# Mutational analysis of a nanobody designed against DNA recombination-mediator protein A

The target is bacterial DNA recombination-mediator protein A, possibly a single domain of it. The binding site spans two helices and their neighboring strands and loops. The binder is a 122-residue nanobody, numbered sequentially rather than by an antibody scheme.

Target sequence: MSIVGVTGHSNLTDRSIEIVRHEMIDRLRSRSDGLVGMSCLARGADQAFADAVLQLGGVLEVVVPASDYFTAISDPVSRERCDKYLRVAARTVTMPHETSGPVAYLSASKYLIDRCDVLIAVWDGSPPTGGGGTAAAVAYARELGRIIDVVWPEGAVRSG

Starting nanobody: QVQLVESGGGLVQAGASLRLSCAASGSISNSPYSRFGWYRQAPGKQRELVAAIIAGIGRTNYADSVKGRFTISRDRAKNMVYLQMNSLKPEDTAVYYCNFIQLTPDGLYDSWGQGTQVTVSS

Modelled complex:
């Protein structure tokens, strides 16, 4: 059994999401037997990872940063997409925070990093811009001595 | 779009075998982005993935609790997905659901059967 966690940029272009998803499938293929993927289901890296885990026949586990995380989504298409992942998830765990924000996001990241064997980081190497970002998650994983697999394939671009 | 109908559930004694069947119909993709699965849900517990098979290449994955006892398989000609369950334990008691997932550029598509009850008595 391999437990793989994900962190990464949410501001990827649609093309970059496709490229990243394909790269993650390739990197996870060797771990596909008994694969457990942990994700917070943010747009971008988190959902691309969920797709990769499901494609490989793995178990998706969802970590929800705060009670309002999914109910705060106003866009119906985005809300529907999250609902589909939640329906096929094997487990969902909600962090003890009422409202979404950097503290809640970091708490969720630490929770999944504490439990994973490997962290996939969809990350361009940019320094931290506050609490709860990709750089902060990577720093925490390094402190714990987790295997970190940085994914930034050729052609990946942030949208802002 | 894809319709799934499960059969083969029932009451058996511990140690017995049972084979679940899932008849699939509709627009079934055999791309590497398509997957059949069996999930189960016991009363008061979260639903869990038991086994999955990639539609195109046939690679399988299993929950640790069923490895070595359960086998998922597919007959493409008949559009059937099977779950062979051997050495059944009372802990395997649950409603079993057949599932199909397709990942498209527009997102995740999921389809579910109605479920079939499996009860394993001690």
């Amino acid at each position: 059994m391999s437990i793989v966690g994900v962190t990464g940029h949410s501001n990827l272009t649609d093309r970059s999401i496709e490229i990243v998803r394909h790269e993650m499938i390739d990197r996870l293929r060797s771990r596909s037997d008994g694969l457990v993927g942990m994700s917070c289901l943010a747009r971008g890296a988190d959902q691309a990872f969920a797709d990769a885990v499901l494609q490989l026949g793995g178990v998706l586990e969802v970590v929800v940063p705060a009670s309002d995380y999914f109910t705060a989504i106003s866009d119906p298409v985005s809300r529907e997409r999250c609902d589909k992942y939640l329906r096929v998830a094997a487990r969902t765990v909600t962090m003890p925070h009422e409202t979404s924000g950097p503290v809640a996001y970091l708490s969720a990241s630490k929770y999944l990093i504490d439990r994973c064997d490997v962290l996939i980081a969809v990350w361009d190497g940019s320094p931290p811009t506050g609490g709860g970002g990709t750089a902060a998650a990577v720093a925490y994983a390094r402190e714990l001595g987790r295997i970190i697999d940085v994914v930034w394939p050729e052609g990946a671009v942030r949208s802002g | 779009q894809v319709q799934l109908v499960e059969s083969g559930g029932g009451l058996v004694q511990a140690g017995a075998s049972l084979r679940l069947s899932c008849a699939a119909s509709g627009s079934i993709s055999n791309s590497p982005y398509s997957r059949f699965g069996w999930y189960r849900q016991a009363p008061g517990k979260q639903r869990e993935l038991v086994a999955a098979i990639i539609a195109g290449i046939g690679r399988t994955n299993y929950a640790d609790s069923v490895k070595g006892r359960f086998t998922i398989s597919r007959d493409r000609a008949k559009n059937m997905v099977y779950l062979q369950m051997n050495s059944l334990k009372p802990e395997d008691t649950a409603v079993y659901y057949c599932n199909f997932i397709q990942l498209t550029p527009d997102g995740l598509y999921d389809s579910w059967g109605q479920g079939t009850q499996v009860t394993v008595s001690s």

All structures, and all verdicts on whether binding rises, falls or holds, come from computation rather than measurement.

In the starting model, nanobody CDR1 and CDR2 meet target L54–G58, while CDR3 reaches D51, Q55 and the helix carrying K84–V88. Framework residues Y39 and L49 lie against target V88 and V59, respectively. All mutations are in the nanobody, and each mutant is built on and compared with the current lead, initially the starting design.

## 1. Y33W/R59N/I101V/L108F

Y33W/R59N/I101V/L108F has much weaker predicted binding. In the lead, CDR1 Y33 rests on target Q55, CDR2 R59 on target S32, and CDR3 I101 and L108 on target V88 and K84/Y85, respectively. Two of these side chains grow and two shrink, which may spoil the fit, but the mutant has no reliable pose to confirm this.

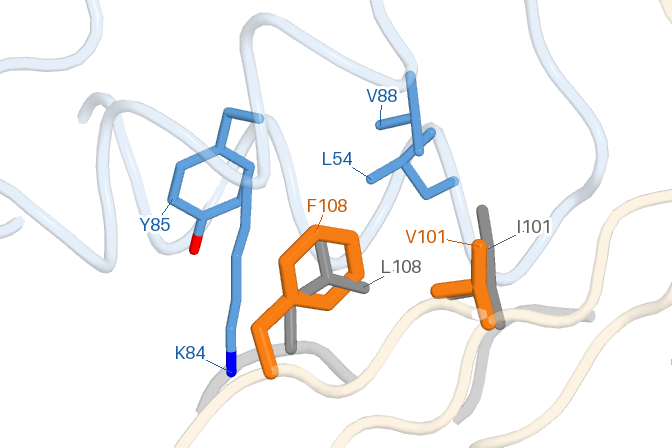
L108F and I101V are shown near target K84, Y85 and V88, with old side chains gray, new ones orange and target residues blue. Dashes in these pictures mark polar contacts in a single prediction; the text counts only contacts that most of the models share.

## 2. Y33E/R59L/I101K/L108F

The calculation strongly disfavors Y33E/R59L/I101K/L108F, and the placement of the nanobody is uncertain. Charges replace the ring against target Q55 and the hydrocarbon against target V88. Burying lysine beside valine would probably be costly, although the mutations are not separated.

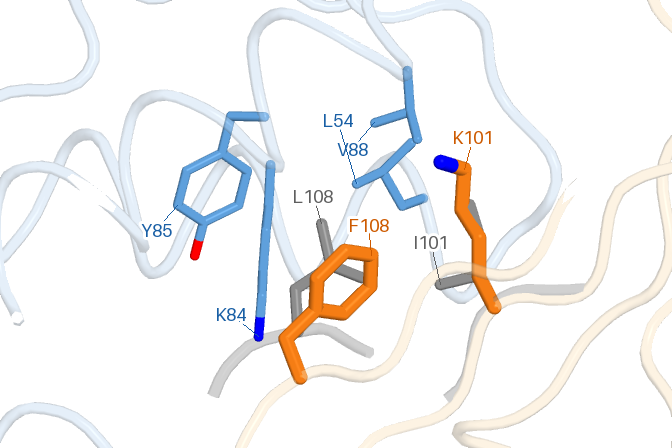
L108F and I101K are overlaid on the lead's pose near target K84, Y85 and V88.

## 3. P32R/Y33V/S34P/I101E

With P32R/Y33V/S34P/I101E, predicted binding is far weaker and no dependable complex emerges. P32 and S34 only graze target Q55, but relocating a proline could reshape CDR1 around Y33. Glutamate at 101 is also an unlikely partner for nonpolar target V88.

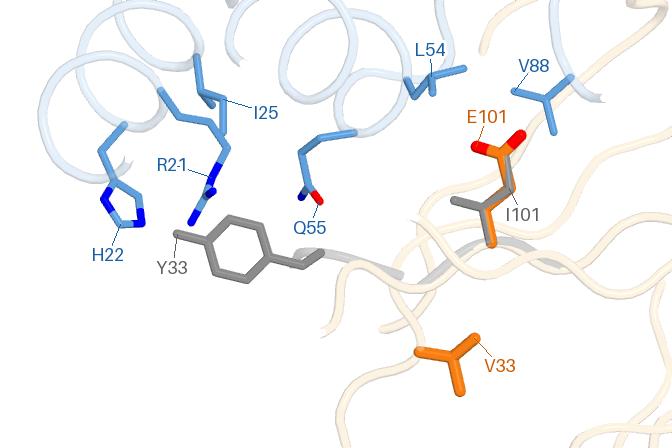
Y33V and I101E are overlaid on the lead's pose near target L54, Q55 and V88.

## 4. Y33I/R35L

Y33I/R35L is heavily disfavored by the calculation. In the lead, CDR1 R35 lies against target L54 and donates a hydrogen bond to the backbone of target G58. A leucine side chain cannot supply that bond, and isoleucine lacks the flat face of Y33. Either loss might explain the absence of a settled pose.

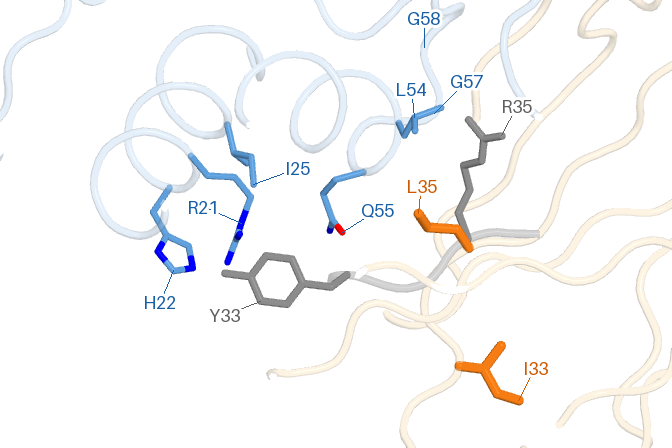
Y33I and R35L are overlaid on the lead's pose near target L54, Q55 and G58.

## 5. R35H/D110E

Predicted binding is weaker for R35H/D110E, whose pose is unresolved. Histidine has less reach than arginine toward target G58. Glutamate keeps the charge with which CDR3 D110 pairs with target R87, but its extra methylene may alter the geometry of that salt bridge.

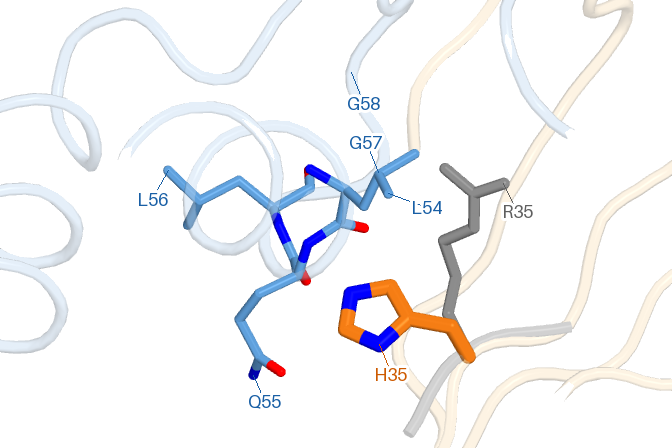
R35H is overlaid on the lead's pose beside target L54–G58.

## 6. P32T/Y33L/I54H/L108W

P32T/Y33L/I54H/L108W sharply lowers predicted binding and cannot be placed with confidence. Besides changing CDR1, it puts a polar ring where CDR2 I54 meets target L56, and a bulky indole where L108 fits against target K84 and Y85. Crowding is plausible but unproven.

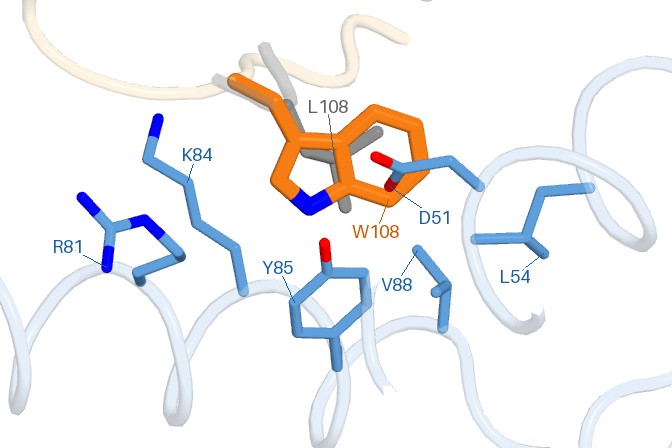
L108W is shown near target L54, K84, Y85 and V88.

## 7. N99Q/L103F

The calculation disfavors N99Q/L103F and gives no trustworthy pose. In CDR3, N99 has no persistent target contact, whereas L103 sits against target D51 and Q55. A rigid phenyl ring may suit that helix surface poorly, though an indirect effect of N99Q is also possible.

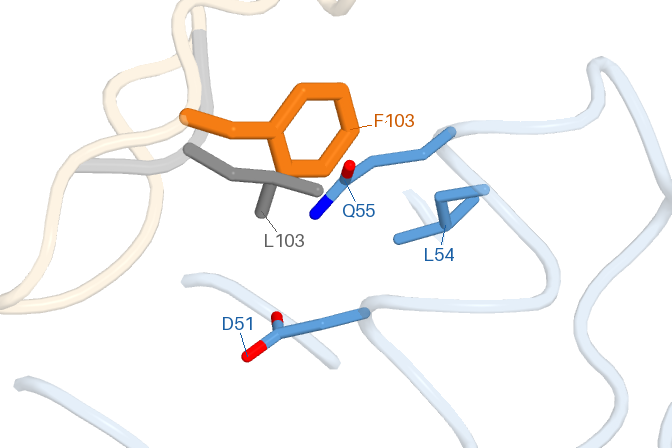
L103F is shown with target D51, L54 and Q55.

## 8. Y33F/A55P

Y33F/A55P has stronger predicted binding and becomes the current lead. F33 still lies against target Q55, although the backbone hydrogen bond made by Y33 is gone, so the ring appears sufficient without the hydroxyl. CDR2 position 55 makes no steady contact as either alanine or proline, but nearby R59 gains a hydrogen bond to the backbone of target L56. Proline may stiffen the loop in a useful shape, but neither mutation is tested alone.

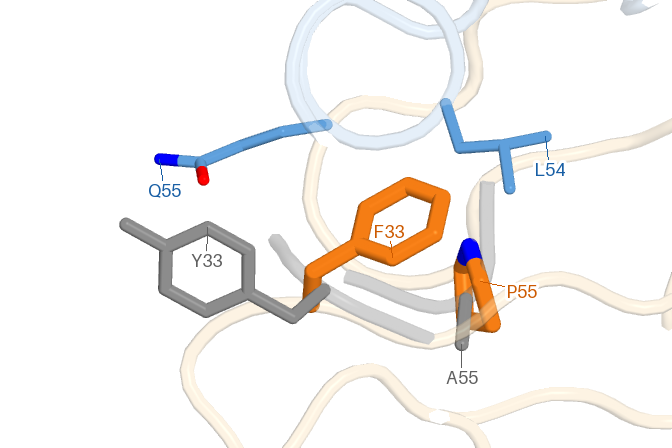
Y33F and A55P are shown with target L54 and Q55, with the previous binder overlaid on the new pose.

## 9. F33M/R59H/N99V/L108R

For F33M/R59H/N99V/L108R, predicted binding falls far below that of the new lead, with no clear pose. The ring on target Q55 is removed, and histidine may be too short to preserve the bond from R59 to target L56. Arginine at 108 could also be repelled by target K84.

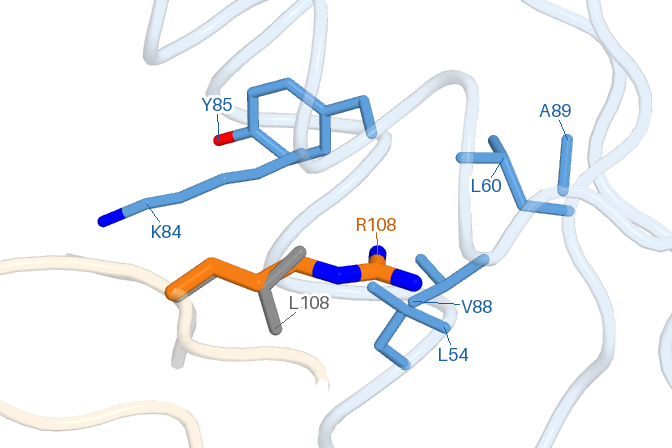
L108R is overlaid on the lead's pose near target K84, Y85 and V88.

## 10. R59N/N61R/L103F/L108N

R59N/N61R/L103F/L108N is strongly disfavored by the calculation, and its binding mode is undefined. In the lead, CDR2 R59 and N61 hydrogen-bond to the backbones of target L56 and G57. Exchanging the long and short donors may misplace both, while the CDR3 mutations alter both leucines that cover the target helices.

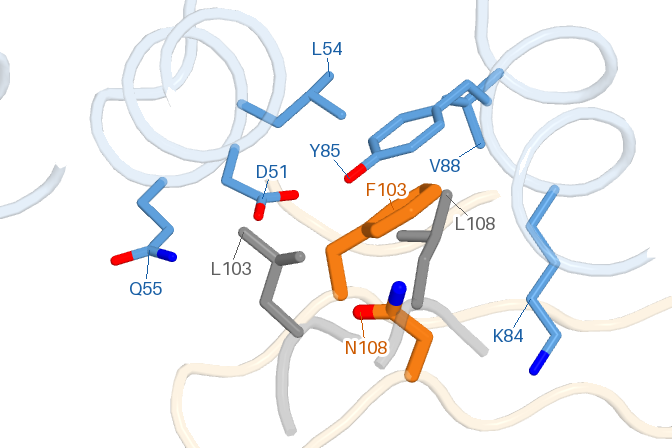
L103F and L108N are shown with target D51, Q55, K84 and Y85.

## 11. I54L/N61D/L103N/D110Y

Predicted binding is much weaker with I54L/N61D/L103N/D110Y, which yields no reliable complex. Aspartate at 61 cannot donate a side-chain hydrogen bond to target G57, and tyrosine at 110 cannot form a salt bridge with target R87. The packing of I54 on target G57 and of L103 on target L54/Q55 may suffer too.

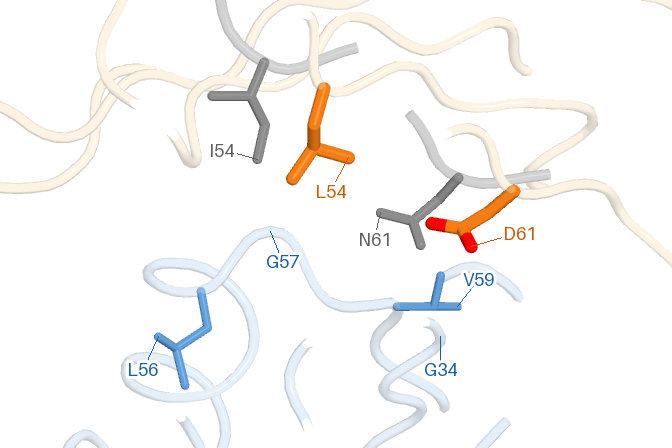
N61D and I54L are shown near target G34, L56, G57 and V59.

## 12. L108I/D110N

L108I/D110N greatly weakens predicted binding, leaving the pose in doubt. Isoleucine shifts the branch point of the side chain against target K84/Y85, and asparagine removes the charge opposite target R87. That such modest changes fare so poorly suggests that shape, charge or both matter at this helix.

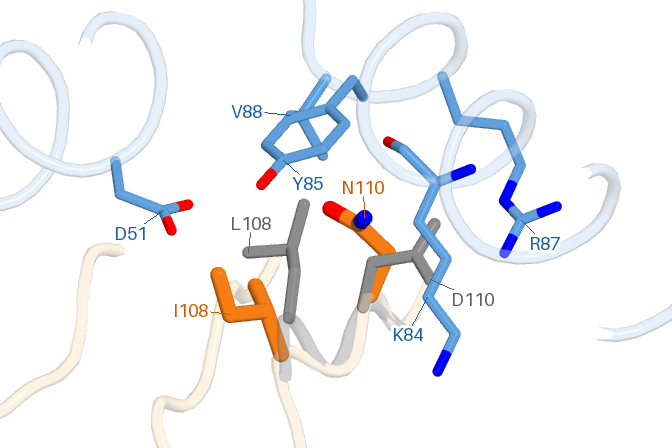
L108I and D110N are overlaid on the lead's pose near target K84, Y85 and R87.

## 13. R35K/I54V/N61L/I101L

The calculation strongly disfavors R35K/I54V/N61L/I101L and does not settle on a pose. R35 only brushes the target in this lead, and I54V and I101L keep nonpolar side chains by target G57 and V88. N61L is the clearest chemical change, removing the amide that bonds to target G57, but its share of the loss is unknown.

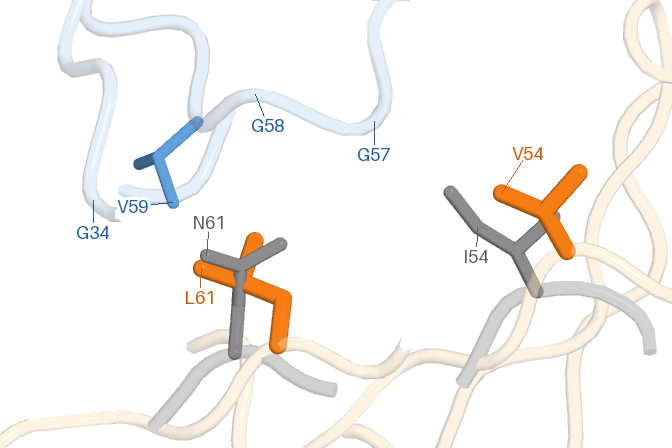
N61L and I54V are shown with target G34, G57, G58 and V59.

## 14. F33W/R59Y/N61D/L103N

F33W/R59Y/N61D/L103N is predicted to bind far more weakly, without a credible pose. Both CDR2 residues that bond to the target L56–G57 backbone are replaced. Target Q55 also faces a larger ring at 33 and a smaller, polar residue at 103, so several contacts may fail together.

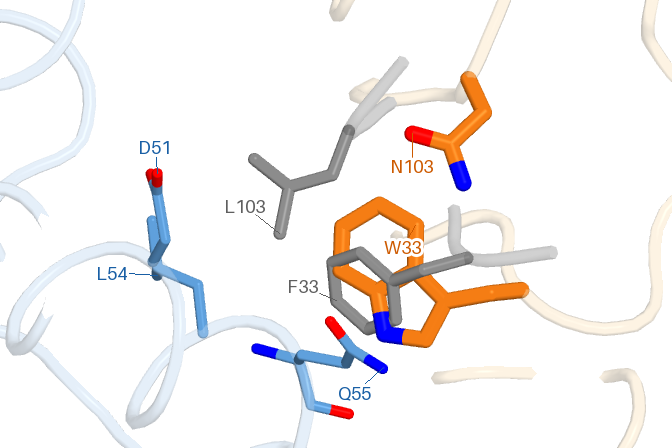
F33W and L103N are overlaid on the lead's pose near target D51, L54 and Q55.

## 15. P32D/F36Y/I54V/G56S

P32D/F36Y/I54V/G56S has much stronger predicted binding and becomes the current lead. CDR1 positions 32 and 36 and CDR2 position 56 have no steady target contact before or after, and V54 touches target G57 more lightly than I54 did.

The gains appear elsewhere: framework Q46 hydrogen-bonds to the backbone of target T92, and R59 settles against target S32 and G57. The mutations may adjust how the loops sit, but their own contacts do not explain the result. I54V also occurs in mutant 13, so its effect alone is unknown.

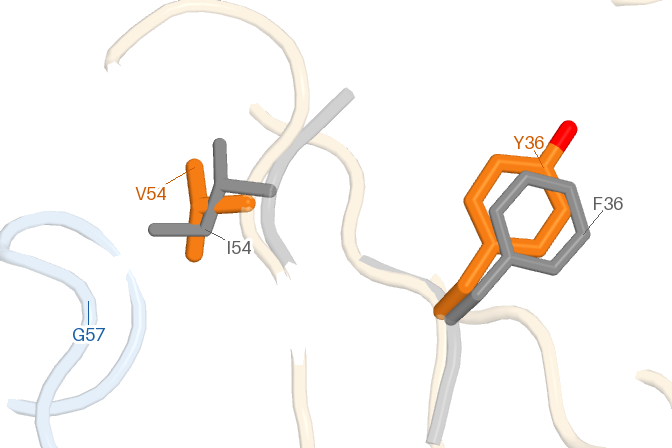
I54V and F36Y are shown with target G57.

## 16. L108S/D110E

L108S/D110E is strongly disfavored by the calculation, and the nanobody adopts a different pose. S108 contacts target R81 and K84, losing the packing on target Y85 and the backbone hydrogen bond to K84. E110 keeps the salt bridge with target R87 but lies against target K84 and R87 instead of V88. The charge pair alone thus appears insufficient to hold CDR3 in its earlier position.

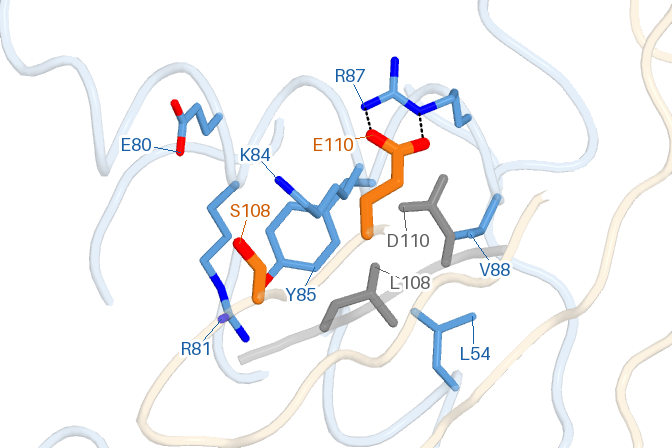
L108S and D110E are shown near target R81, K84, Y85, R87 and V88.

## 17. V54Q/N99V/L103K/L108Q

Predicted binding is far weaker for V54Q/N99V/L103K/L108Q, and no firm pose is found. V54 and N99 only skim target G57 and V88, whereas the two leucines lie against target D51/Q55 and K84/Y85. Their polar replacements probably cover these helices less well, even though lysine could in principle pair with target D51.

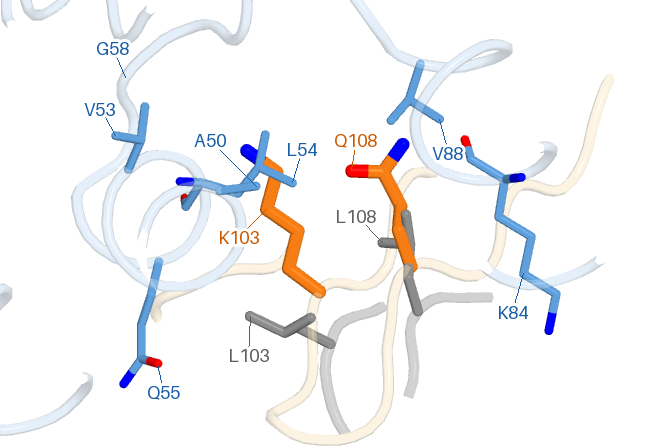
L103K and L108Q are overlaid on the lead's pose near target L54, Q55, K84 and V88.

## Final design

The best design is mutant 15, which carries P32D/Y33F/F36Y/I54V/A55P/G56S relative to the start. Its predicted binding is much stronger than that of the starting nanobody, and its interface is modelled with confidence.

Final nanobody: QVQLVESGGGLVQAGASLRLSCAASGSISNSDFSRYGWYRQAPGKQRELVAAIVPSIGRTNYADSVKGRFTISRDRAKNMVYLQMNSLKPEDTAVYYCNFIQLTPDGLYDSWGQGTQVTVSS

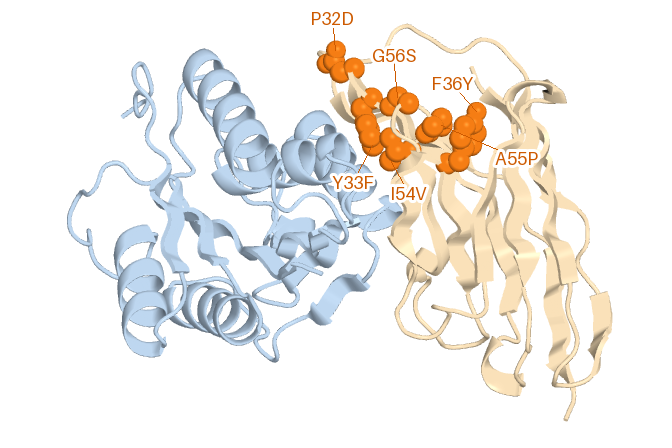
The final complex is shown with the target pale blue, the binder pale orange and the side chains that differ from the start as orange spheres.

## What the predictions favor

Because every mutant combines mutations, these preferences are inferences. On the target D51–Q55 helix, the predictions favor a six-membered aromatic ring at nanobody position 33, phenylalanine in the best design, and leucine at 103. On the target K84–V88 helix, they favor L108 against K84/Y85, I101 against V88, and a short acidic side chain, D110, opposite R87.

The target's exposed backbone is best served by hydrogen-bond donors of suitable length: R59 for target L56 and N61 for target G57. The nanobody framework completes the interface, with Y39 bonding to target V88, Q46 to target T92, L49 lying on target V59 and A90, and W112 on target R87.

The predictions argue against charged or polar replacements for I101, L103 and L108, larger rings at 103 and 108, loss of the donors at 59 and 61, and changes to D110. Even conservative substitutions at these positions appear only in disfavored mutants. The favored route keeps these side chains and the ring at 33, and varies CDR1 and CDR2 residues at or beyond the edge of the interface.